# An antibody Fv against DNA topoisomerase III, mutant by mutant

The starting design is an antibody Fv modelled across loops, helices and a strand patch of DNA topoisomerase III from Enterococcus faecium. The target sequence may represent just one domain of the enzyme.

Target: MKAASEKQEAARHLGICPKCQEQEVLLYQKVAACTSEACDFKLWTTIAKKKLTATQLKEIIQNSRTSQPVKGLKGQKGSFEATIVLKEDFTTGFEFSEKKKTNFKKRTRRTTK

Starting design: VH: QVQLVQSGAEVKKPGSSVKVSCKASGGPSRIYNISWVRQAPGQGLEWMGWILPRRGLINYAQKFQGRVIITADESSNTAYMELNSLKSEDTAVYYCAKLAAFFNKKDSDRFYLIIQIWGQGTMVTVSS VL: DIVLTQTPLSLPVSLGDQASISCRSSQSLVDSDGDSWLHWYLQKPGQSPKLLIYKASIQISGVPDRFSGSGSGTDFTLKISRVEAEDLGVYFCSQGYDPNALTFGAGTKLELK

Structure prediction before any mutation:
């Protein structure tokens, strides 16, 4: 028996595991985890005291980053915003806005965002 | 986000070969499963083959068996597709795409595929 | 090989219309767990295909909620509740049930009347 509607159940499917690439990542209450017994990939739903939405978790799983900076993250100096990215070791990290790092106009310069 | 960047367009004579590259970047993994699919002008999509590097598996569509070679270079995150003995009907856009392979937990010989992120395509024109 | 038959091949619409596209498989695409390995793509003019929905009903990150997929086994439907200009293009179904012979439907062109 399904515990939720078909739409709610579909929303728990976050995509193929980025680490093993052979099983799906499912959303549980506090964690998004690979369903493979042989894979230890996990993505905690709360990062820097911010509960992420299923949409944001999908973005990290499928695209290795949130599509927009996440607001309301809590750090040592108070609240901040950053793009949440998936690192090469499959843990999360933060990437800060290019606007906040520079206000100098460049003709053709490219910077990492 | 994972991006697949393919080598540039090529013009080839009948009987020659073409080798198209597909470089993956922007994701945490160094190894991706890759499928190759082509689309002749004004036509639908035609699967050519795939490579699953972690499993050491390669498979070719029957139509291309003997003419296509698919390889991957893990050190450069690049996959390749070589099509030999080119004919005019091989004129098409050739796509590489990131492939998801879902293996059955109880029967490891059974798996199912999803073609996910596509490269920009490489136009190959075969003319005399 | 598994044949996928799409109907209609051309679907003229007005913006704001509901659109419905059918894909019929020559054999069942359902696995032992009840998942159907039928996927939907949109190819806009001059672009590569873009995955919209996988396993019949699961949306890829960034796909608007107006897109929905349904069906199981052999008969599948993609619906767009309110067509927008950005939705125009050719829709393909594809099956990944047979890893030895991936196949695509012939496509449905969604175009303005």
């Amino acid at each position: 028996m399904k515990a939720a509607s078909e739409k709610q159940e579909a929303a728990r499917h976050l995509g193929i595991c980025p680490k093993c690439q052979e099983q799906e990542v499912l959303l549980y209450q506090k964690v998004a985890a690979c369903t493979s017994e042989a894979c230890d990939f996990k993505l905690w739903t709360t990062i820097a005291k911010k509960k992420l939405t299923a949409t944001q978790l999908k973005e990290i799983i499928q695209n290795s980053r949130t599509s927009q900076p996440v607001k309301g993250l809590k750090g040592q100096k108070g609240s901040f915003e950053a793009t949440i990215v998936l690192k090469e070791d499959f843990t999360t990290g933060f990437e800060f806005s290019e606007k906040k790092k520079t206000n100098f106009k460049k003709r053709t310069r490219r910077t990492t965002k | 986000q994972v991006q697949l960047v393919q080598s540039g367009a090529e013009v080839k004579k009948p009987g020659s070969s073409v080798k198209v590259s597909c470089k993956a970047s922007g994701g945490p993994s160094r190894i991706y499963n890759i499928s190759w699919v082509r689309q002749a002008p004004g036509q639908g999509l035609e699967w050519m083959g795939w490579i699953l590097p972690r499993r050491g598996l390669i498979n070719y569509a029957q139509k291309f068996q003997g003419r296509v070679i698919i390889t991957a270079d893990e050190s450069s995150n690049t996959a390749y597709m070589e099509l030999n003995s080119l004919k005019s009907e091989d004129t098409a856009v050739y796509y590489c795409a990131k492939l998801a392979a879902f293996f059955n937990k109880k029967d490891s010989d059974r798996f199912y595929l999803i073609i996910q992120i596509w490269g920009q395509g490489t136009m190959v024109t075969v003319s005399s | 090989d598994i044949v996928l038959t799409q109907t209609p091949l051309s679907l003229p619409v007005s913006l704001g219309d509901q659109a419905s596209i059918s894909c019929r498989s020559s054999q069942s695409l359902v696995d032992s767990d009840g998942d159907s390995w039928l996927h939907w793509y949109l190819q806009k003019p001059g672009q590569s295909p873009k995955l919209l929905i996988y396993k019949a009903s699961i949306q890829i990150s960034g796909v608007p909620d107006r897109f929905s997929g349904s069906g199981s086994g052999t008969d599948f439907t993609l619906k767009i509740s309110r067509v927008e200009a950005e939705d125009l293009g050719v829709y393909f179904c594809s099956q990944g049930y047979d890893p030895n012979a991936l196949t695509f439907g012939a496509g449905t062109k969604l175009e303005l009347k």

Numbering runs sequentially along each chain, without an antibody scheme. At the centre, VH A100, F102 and F103 of CDR-H3 lie against target I16 and the loop from E22 to E24. VH R55 forms a salt bridge with target E22, while VL Y54 and K55 engage target E24. Toward the edges, VH P28 rests on target L86 and F90, and the VL framework meets the target helix bearing K58 and Q62.

All structures and binding changes here are predictions, with none measured. Each mutant is made from the best design so far, the incumbent, and compared with it.

## 1. VL S57R/S61A

Q: VL S57 has no stable target contact, while VL S61 touches target K58 and hydrogen-bonds through its backbone to Q62. What does S57R/S61A do?

A: Computed binding goes up, and this mutant becomes the incumbent. VL A61 keeps serine's contacts and adds target E59, while VL R57 grazes target E6 and A10. Alanine may fit the helix more snugly, though either replacement could be responsible.

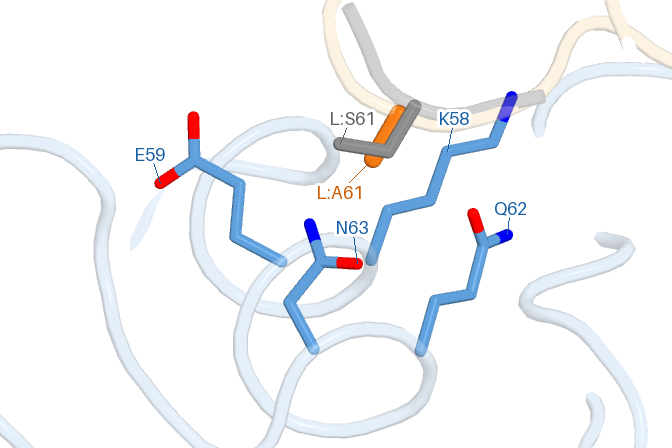
VL S61A beside target K58, E59 and Q62, with the old side chain gray, the new one orange and target residues blue. Here and below, any dashes link polar atoms that lie close in one sampled model; the description keeps to bonds found in a majority of the models.

## 2. VL K55Y

Q: VL K55 in CDR-L2 forms a salt bridge with target E24. What happens with tyrosine there?

A: Computed binding goes down. The tyrosine only brushes target H13 and E24, so losing the charge pair is the likely cause.

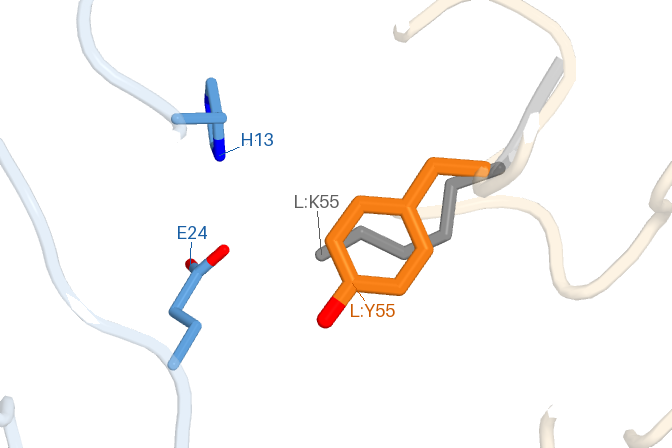
VL K55Y beside target H13 and E24.

## 3. VH A101R and VL I58H

Q: VH A101 lightly touches target I16, Q21 and E22, and VL I58 rests on target H13. How do arginine and histidine, respectively, fare?

A: Computed binding drops sharply. VH R101 gains a salt bridge to target E22 and a backbone hydrogen bond with Q21, and VL H58 still meets target H13. However, hydrogen bonds to target Q21, T35 and K58 disappear elsewhere, suggesting that accommodating these residues disturbs the wider interface.

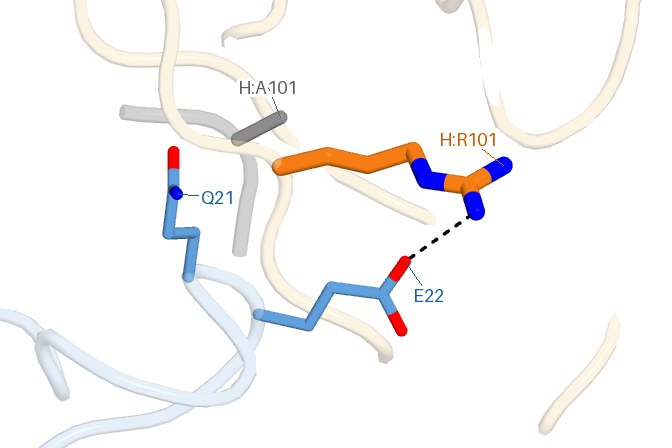
VH A101R beside target Q21 and E22.

## 4. VH P28F/S29N/K105E

Q: In the incumbent, VH P28 touches target E88 and F90, VH S29 hydrogen-bonds to target P18 and Q21, and VH K105 engages target Q23 and T35. What follows from P28F/S29N/K105E?

A: Computed binding rises, and all three replacements are carried forward. VH F28 spreads over target S64, L86, K87, E88 and F90, while VH N29 only grazes target Q21. VH E105 hydrogen-bonds to target S36 and the E37 backbone, despite that residue's like charge. The broader packing and new bonds may outweigh the hydrogen bonds lost.

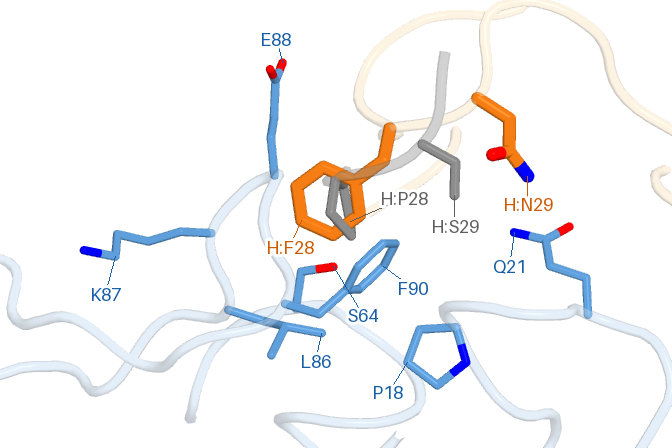
VH P28F/S29N with target P18, Q21, S64, L86, K87, E88 and F90.

## 5. VH F28P/R30K and VL A61S

Q: VH F28 covers the target's strand patch, VH R30 has no lasting contact, and VL A61 meets target K58, E59 and Q62. What if they become proline, lysine and serine?

A: Computed binding falls. VH P28 retains only target F90, VL S61 loses target E59, and VH K30 finds no partner. Reduced packing at either reverted position could explain it.

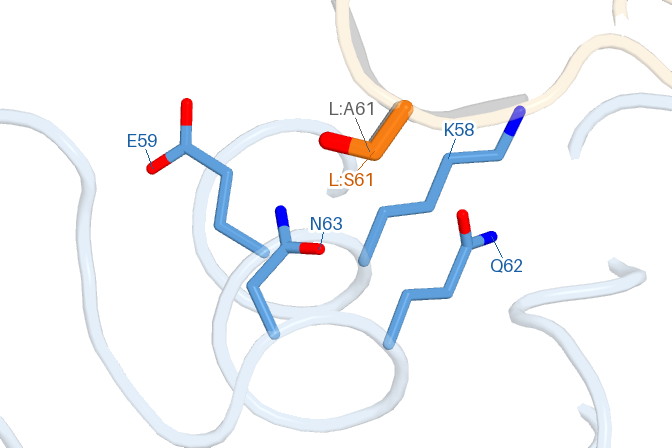
VL A61S beside target K58, E59 and Q62.

## 6. VH F103N and VL I60H/A61K

Q: VH F103 lies against target E22, its backbone bonded to Q23. VL I60 grazes target Q62, and VL A61 sits on the same helix. What do asparagine, histidine and lysine do in their places?

A: Computed binding goes down steeply. The mutant cannot be placed reliably on the target, so there are no contacts to show which replacement is responsible.

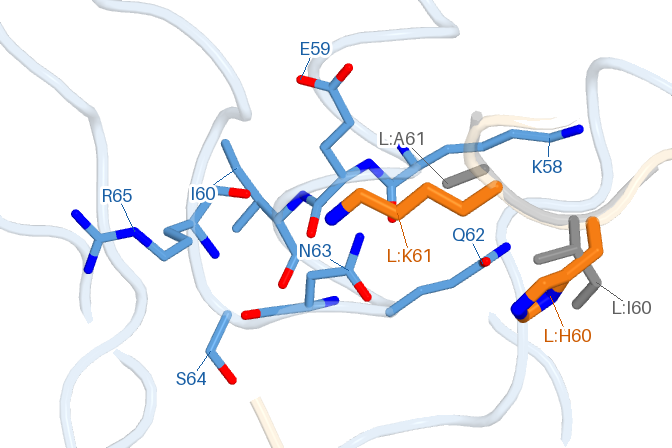
VL I60H/A61K laid onto the incumbent's pose, near target K58, E59, Q62 and N63.

## 7. VH N29S

Q: VH N29 makes only glancing contact with target Q21. Does returning to serine matter?

A: Computed binding is essentially unchanged, and the incumbent keeps asparagine. Serine holds no steady contact, which suggests that the gain in mutant 4 comes from VH F28, VH E105 or both.

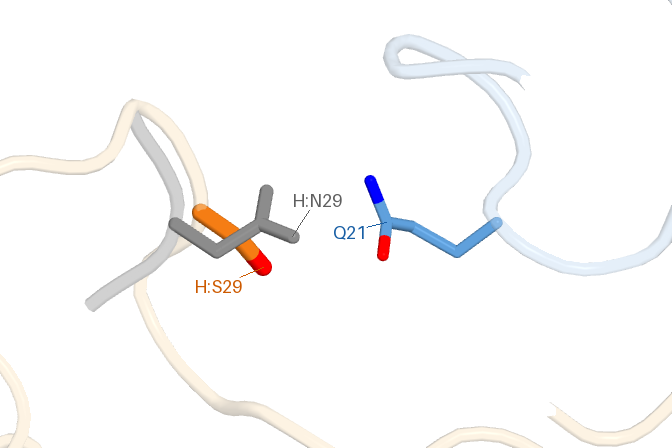
VH N29S beside target Q21.

## 8. VH F103H/E105G and VL Y54S

Q: VH F103 meets target E22 and Q23, VH E105 bonds to target S36 and E37, and VL Y54 hydrogen-bonds to target G15 and E24. How do histidine, glycine and serine compare?

A: There is a large fall in computed binding, and no dependable pose emerges. Shrinking all three side chains may remove too much support around the target's loops.

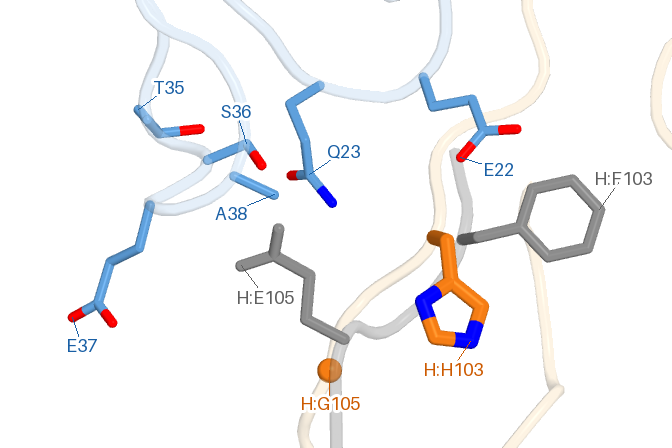
VH F103H/E105G with target E22, Q23, S36 and E37.

## 9. VH R55S/A101L and VL I60A

Q: VH R55 pairs with target E22, VH A101 skims target Q21 and E22, and VL I60 brushes target Q62. What comes of serine, leucine and alanine here?

A: Computed binding drops far below the incumbent's, with the pose uncertain. Serine cannot supply the salt bridge and leucine may crowd the loop, but neither explanation is tested alone.

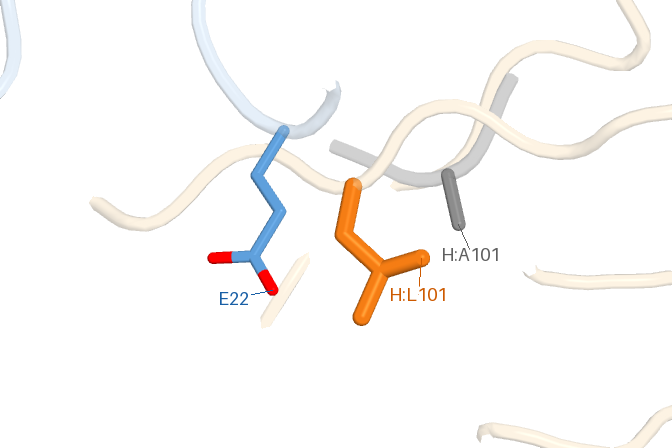
VH A101L beside target E22.

## 10. VH E105T and VL Y54R

Q: VH E105 contacts target S36 and E37, while VL Y54 bonds to target E24 and the G15 backbone. What is the effect of threonine and arginine?

A: Computed binding goes down. VL R54 makes a salt bridge with target E24 but loses the G15 bond, and VH T105 merely grazes target Q23. The new charge pair apparently cannot repay the lost hydrogen bonds and packing.

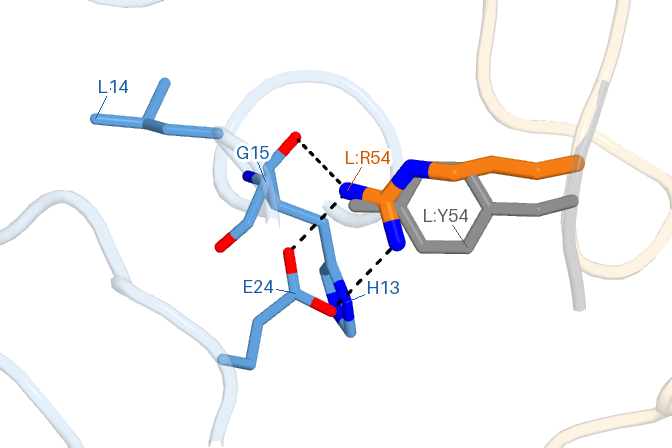
VL Y54R beside target H13, L14, G15 and E24.

## 11. VH R55W and VL Y54S

Q: VH R55 pairs with target E22, and VL Y54 links target G15 and E24. What if they become tryptophan and serine?

A: Computed binding falls heavily, and the model settles on no clear arrangement. Weakening the hold on both target glutamates at once is a plausible cause.

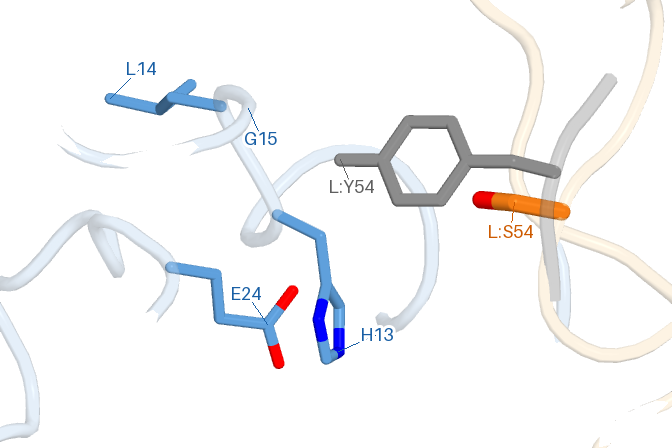
VL Y54S beside target H13, L14, G15 and E24.

## 12. VH A101V/E105K and VL Q59L

Q: VH A101 skims target Q21 and E22, VH E105 engages target S36 and E37, and the VL Q59 backbone bonds to target K58. How do valine, lysine and leucine fare?

A: Computed binding declines. VH V101 and VL L59 preserve the earlier contacts, while VH K105 shifts to target T35. Leaving target S36 is the most visible loss, although the other replacements may contribute.

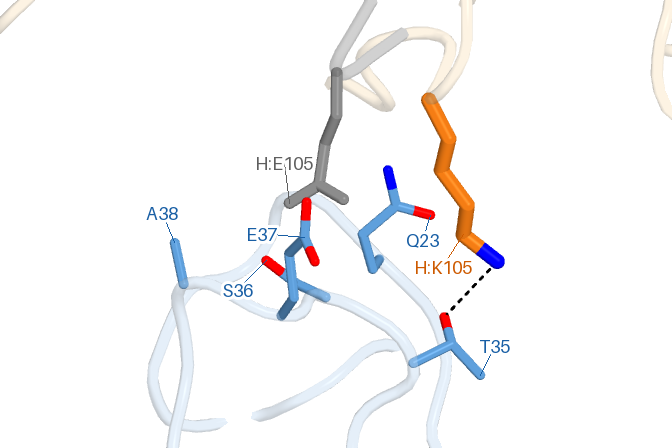
VH E105K beside target T35, S36 and E37.

## 13. VH Q116F and VL A61S

Q: VH Q116 rests on target I16, and VL A61 on target K58, E59 and Q62. What do phenylalanine and serine change?

A: The pair lowers computed binding. VH F116 still touches target I16, whereas VL S61 again loses target E59. This fits a preference for alanine, without excluding a cost from the phenylalanine.

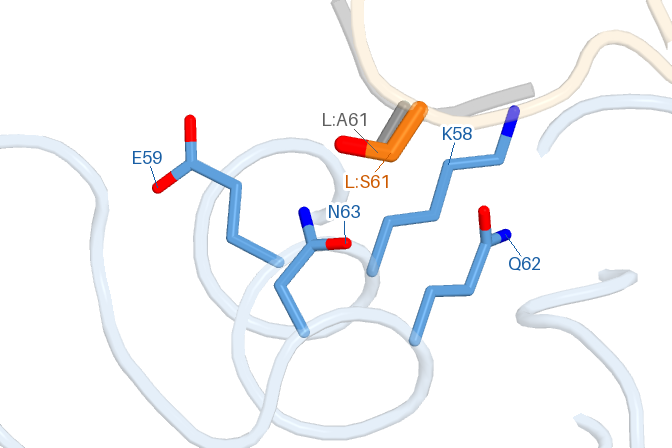
VL A61S with target K58, E59, Q62 and N63.

## 14. VH F102Y and VL R57G/I60Y

Q: VH F102 touches target I16 and E22 through E24, VL R57 lies on target A10, and VL I60 grazes target Q62. What happens with tyrosine, glycine and tyrosine?

A: Computed binding goes down a long way. VH Y102 hydrogen-bonds to the target I16 backbone but leaves E22, and VL Y54 loses its bond to target E24. VL G57 scarcely reaches target A10, while VL Y60 settles against target Q62. The added hydroxyl at VH 102 may unsettle the centre, though the VL replacements could share the blame.

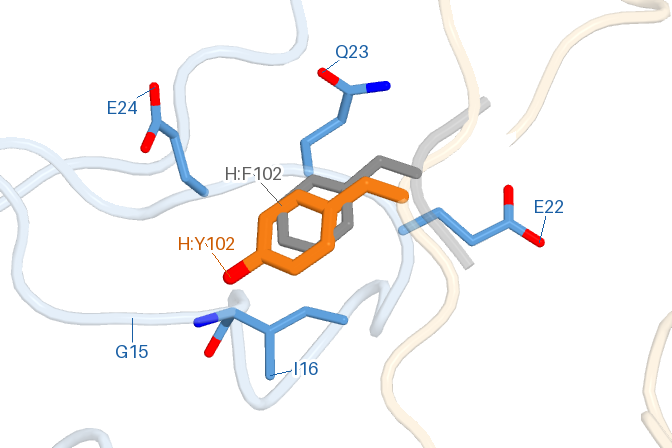
VH F102Y among target I16, E22, Q23 and E24.

## 15. VH E105Q

Q: VH E105 bonds to target S36 and the backbone of the similarly charged E37. What does neutral glutamine do?

A: Computed binding holds about level, so glutamate stays. Glutamine touches target Q23 and S36 and bonds to the T35 and E37 backbones. Hydrogen bonding along this loop seems to matter more than a negative charge.

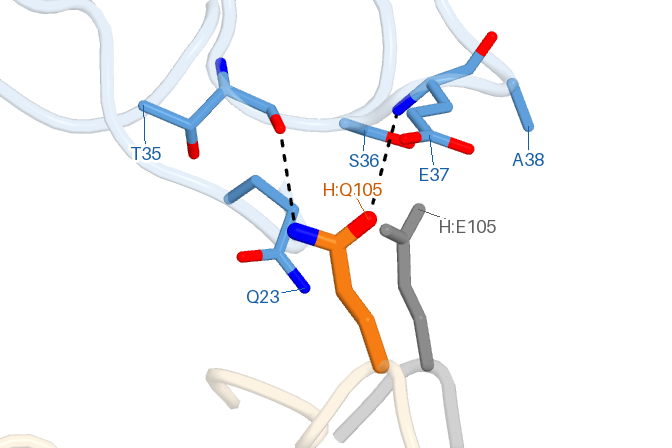
VH E105Q beside target Q23, T35, S36 and E37.

## 16. VH F102L

Q: The VH F102 ring contacts target I16, E22, Q23 and E24. How does leucine compare?

A: Computed binding goes up, making this mutant the incumbent. Leucine keeps only target I16 and E22. Elsewhere, VL I58 gains target A10 and VH Q116 leaves target I16. A smaller hydrophobic side chain may let the surrounding interface seat better.

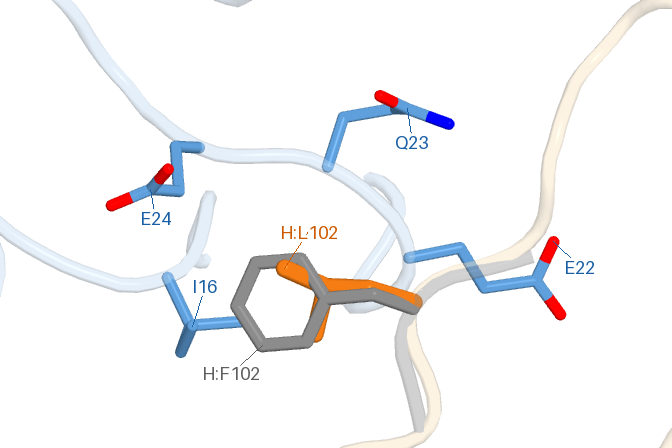
VH F102L among target I16, E22, Q23 and E24.

## 17. VH A100P and VL R57Y

Q: VH A100 touches target I16, while VL R57 rests on target A10 and now forms a salt bridge with E6. What do proline and tyrosine bring?

A: Computed binding hardly moves, and the incumbent stands. VH P100 retains target I16, and VL Y57 lies against target E9 and A10. That packing may offset the lost salt bridge.

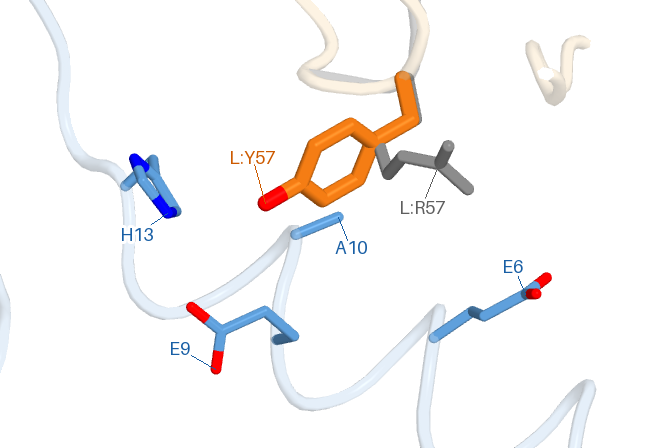
VL R57Y beside target E6, E9, A10 and H13.

## What the predictions favor

The best design is mutant 16, carrying VH P28F/S29N/F102L/K105E and VL S57R/S61A. Its computed binding is far above the starting design's, and its interface is predicted with confidence.

Final design: VH: QVQLVQSGAEVKKPGSSVKVSCKASGGFNRIYNISWVRQAPGQGLEWMGWILPRRGLINYAQKFQGRVIITADESSNTAYMELNSLKSEDTAVYYCAKLAALFNEKDSDRFYLIIQIWGQGTMVTVSS VL: DIVLTQTPLSLPVSLGDQASISCRSSQSLVDSDGDSWLHWYLQKPGQSPKLLIYKARIQIAGVPDRFSGSGSGTDFTLKISRVEAEDLGVYFCSQGYDPNALTFGAGTKLELK

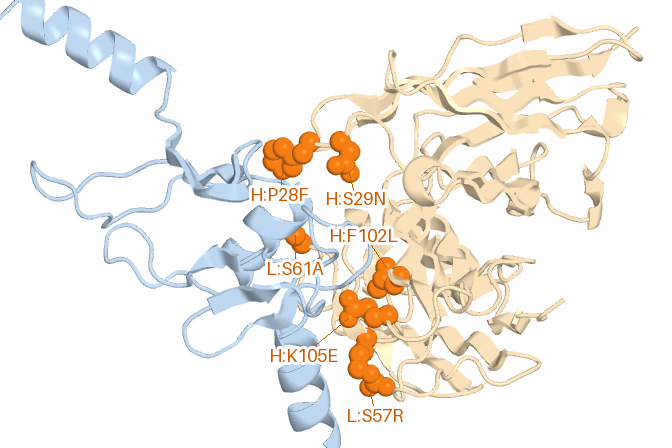
The whole final complex, with the target pale blue, the binder pale orange and side chains that differ from the start as orange spheres.

At the centre, the predictions favor positive partners for the target's glutamates: VH R55 for E22 and VL K55 for E24. Beside these sit the aromatic VH F103 and VL Y54, a small residue at VH 101, and leucine at VH 102 against target I16. Of these preferences, only VL K55 and VH L102 rest on single replacements.

At the edges, the favored combinations put phenylalanine at VH 28 over target L86 and F90, alanine at VL 61 against target K58 and E59, and glutamate or glutamine at VH 105 near target S36. Arginine or tyrosine appears acceptable at VL 57, and asparagine or serine at VH 29.

The predictions argue against removing the central salt bridges and, from combined mutants only, against enlarging VH 101 or replacing VH F103 or VL Y54. They also discourage adding a salt bridge or hydrogen bond at the expense of the existing fit around the target's central loop.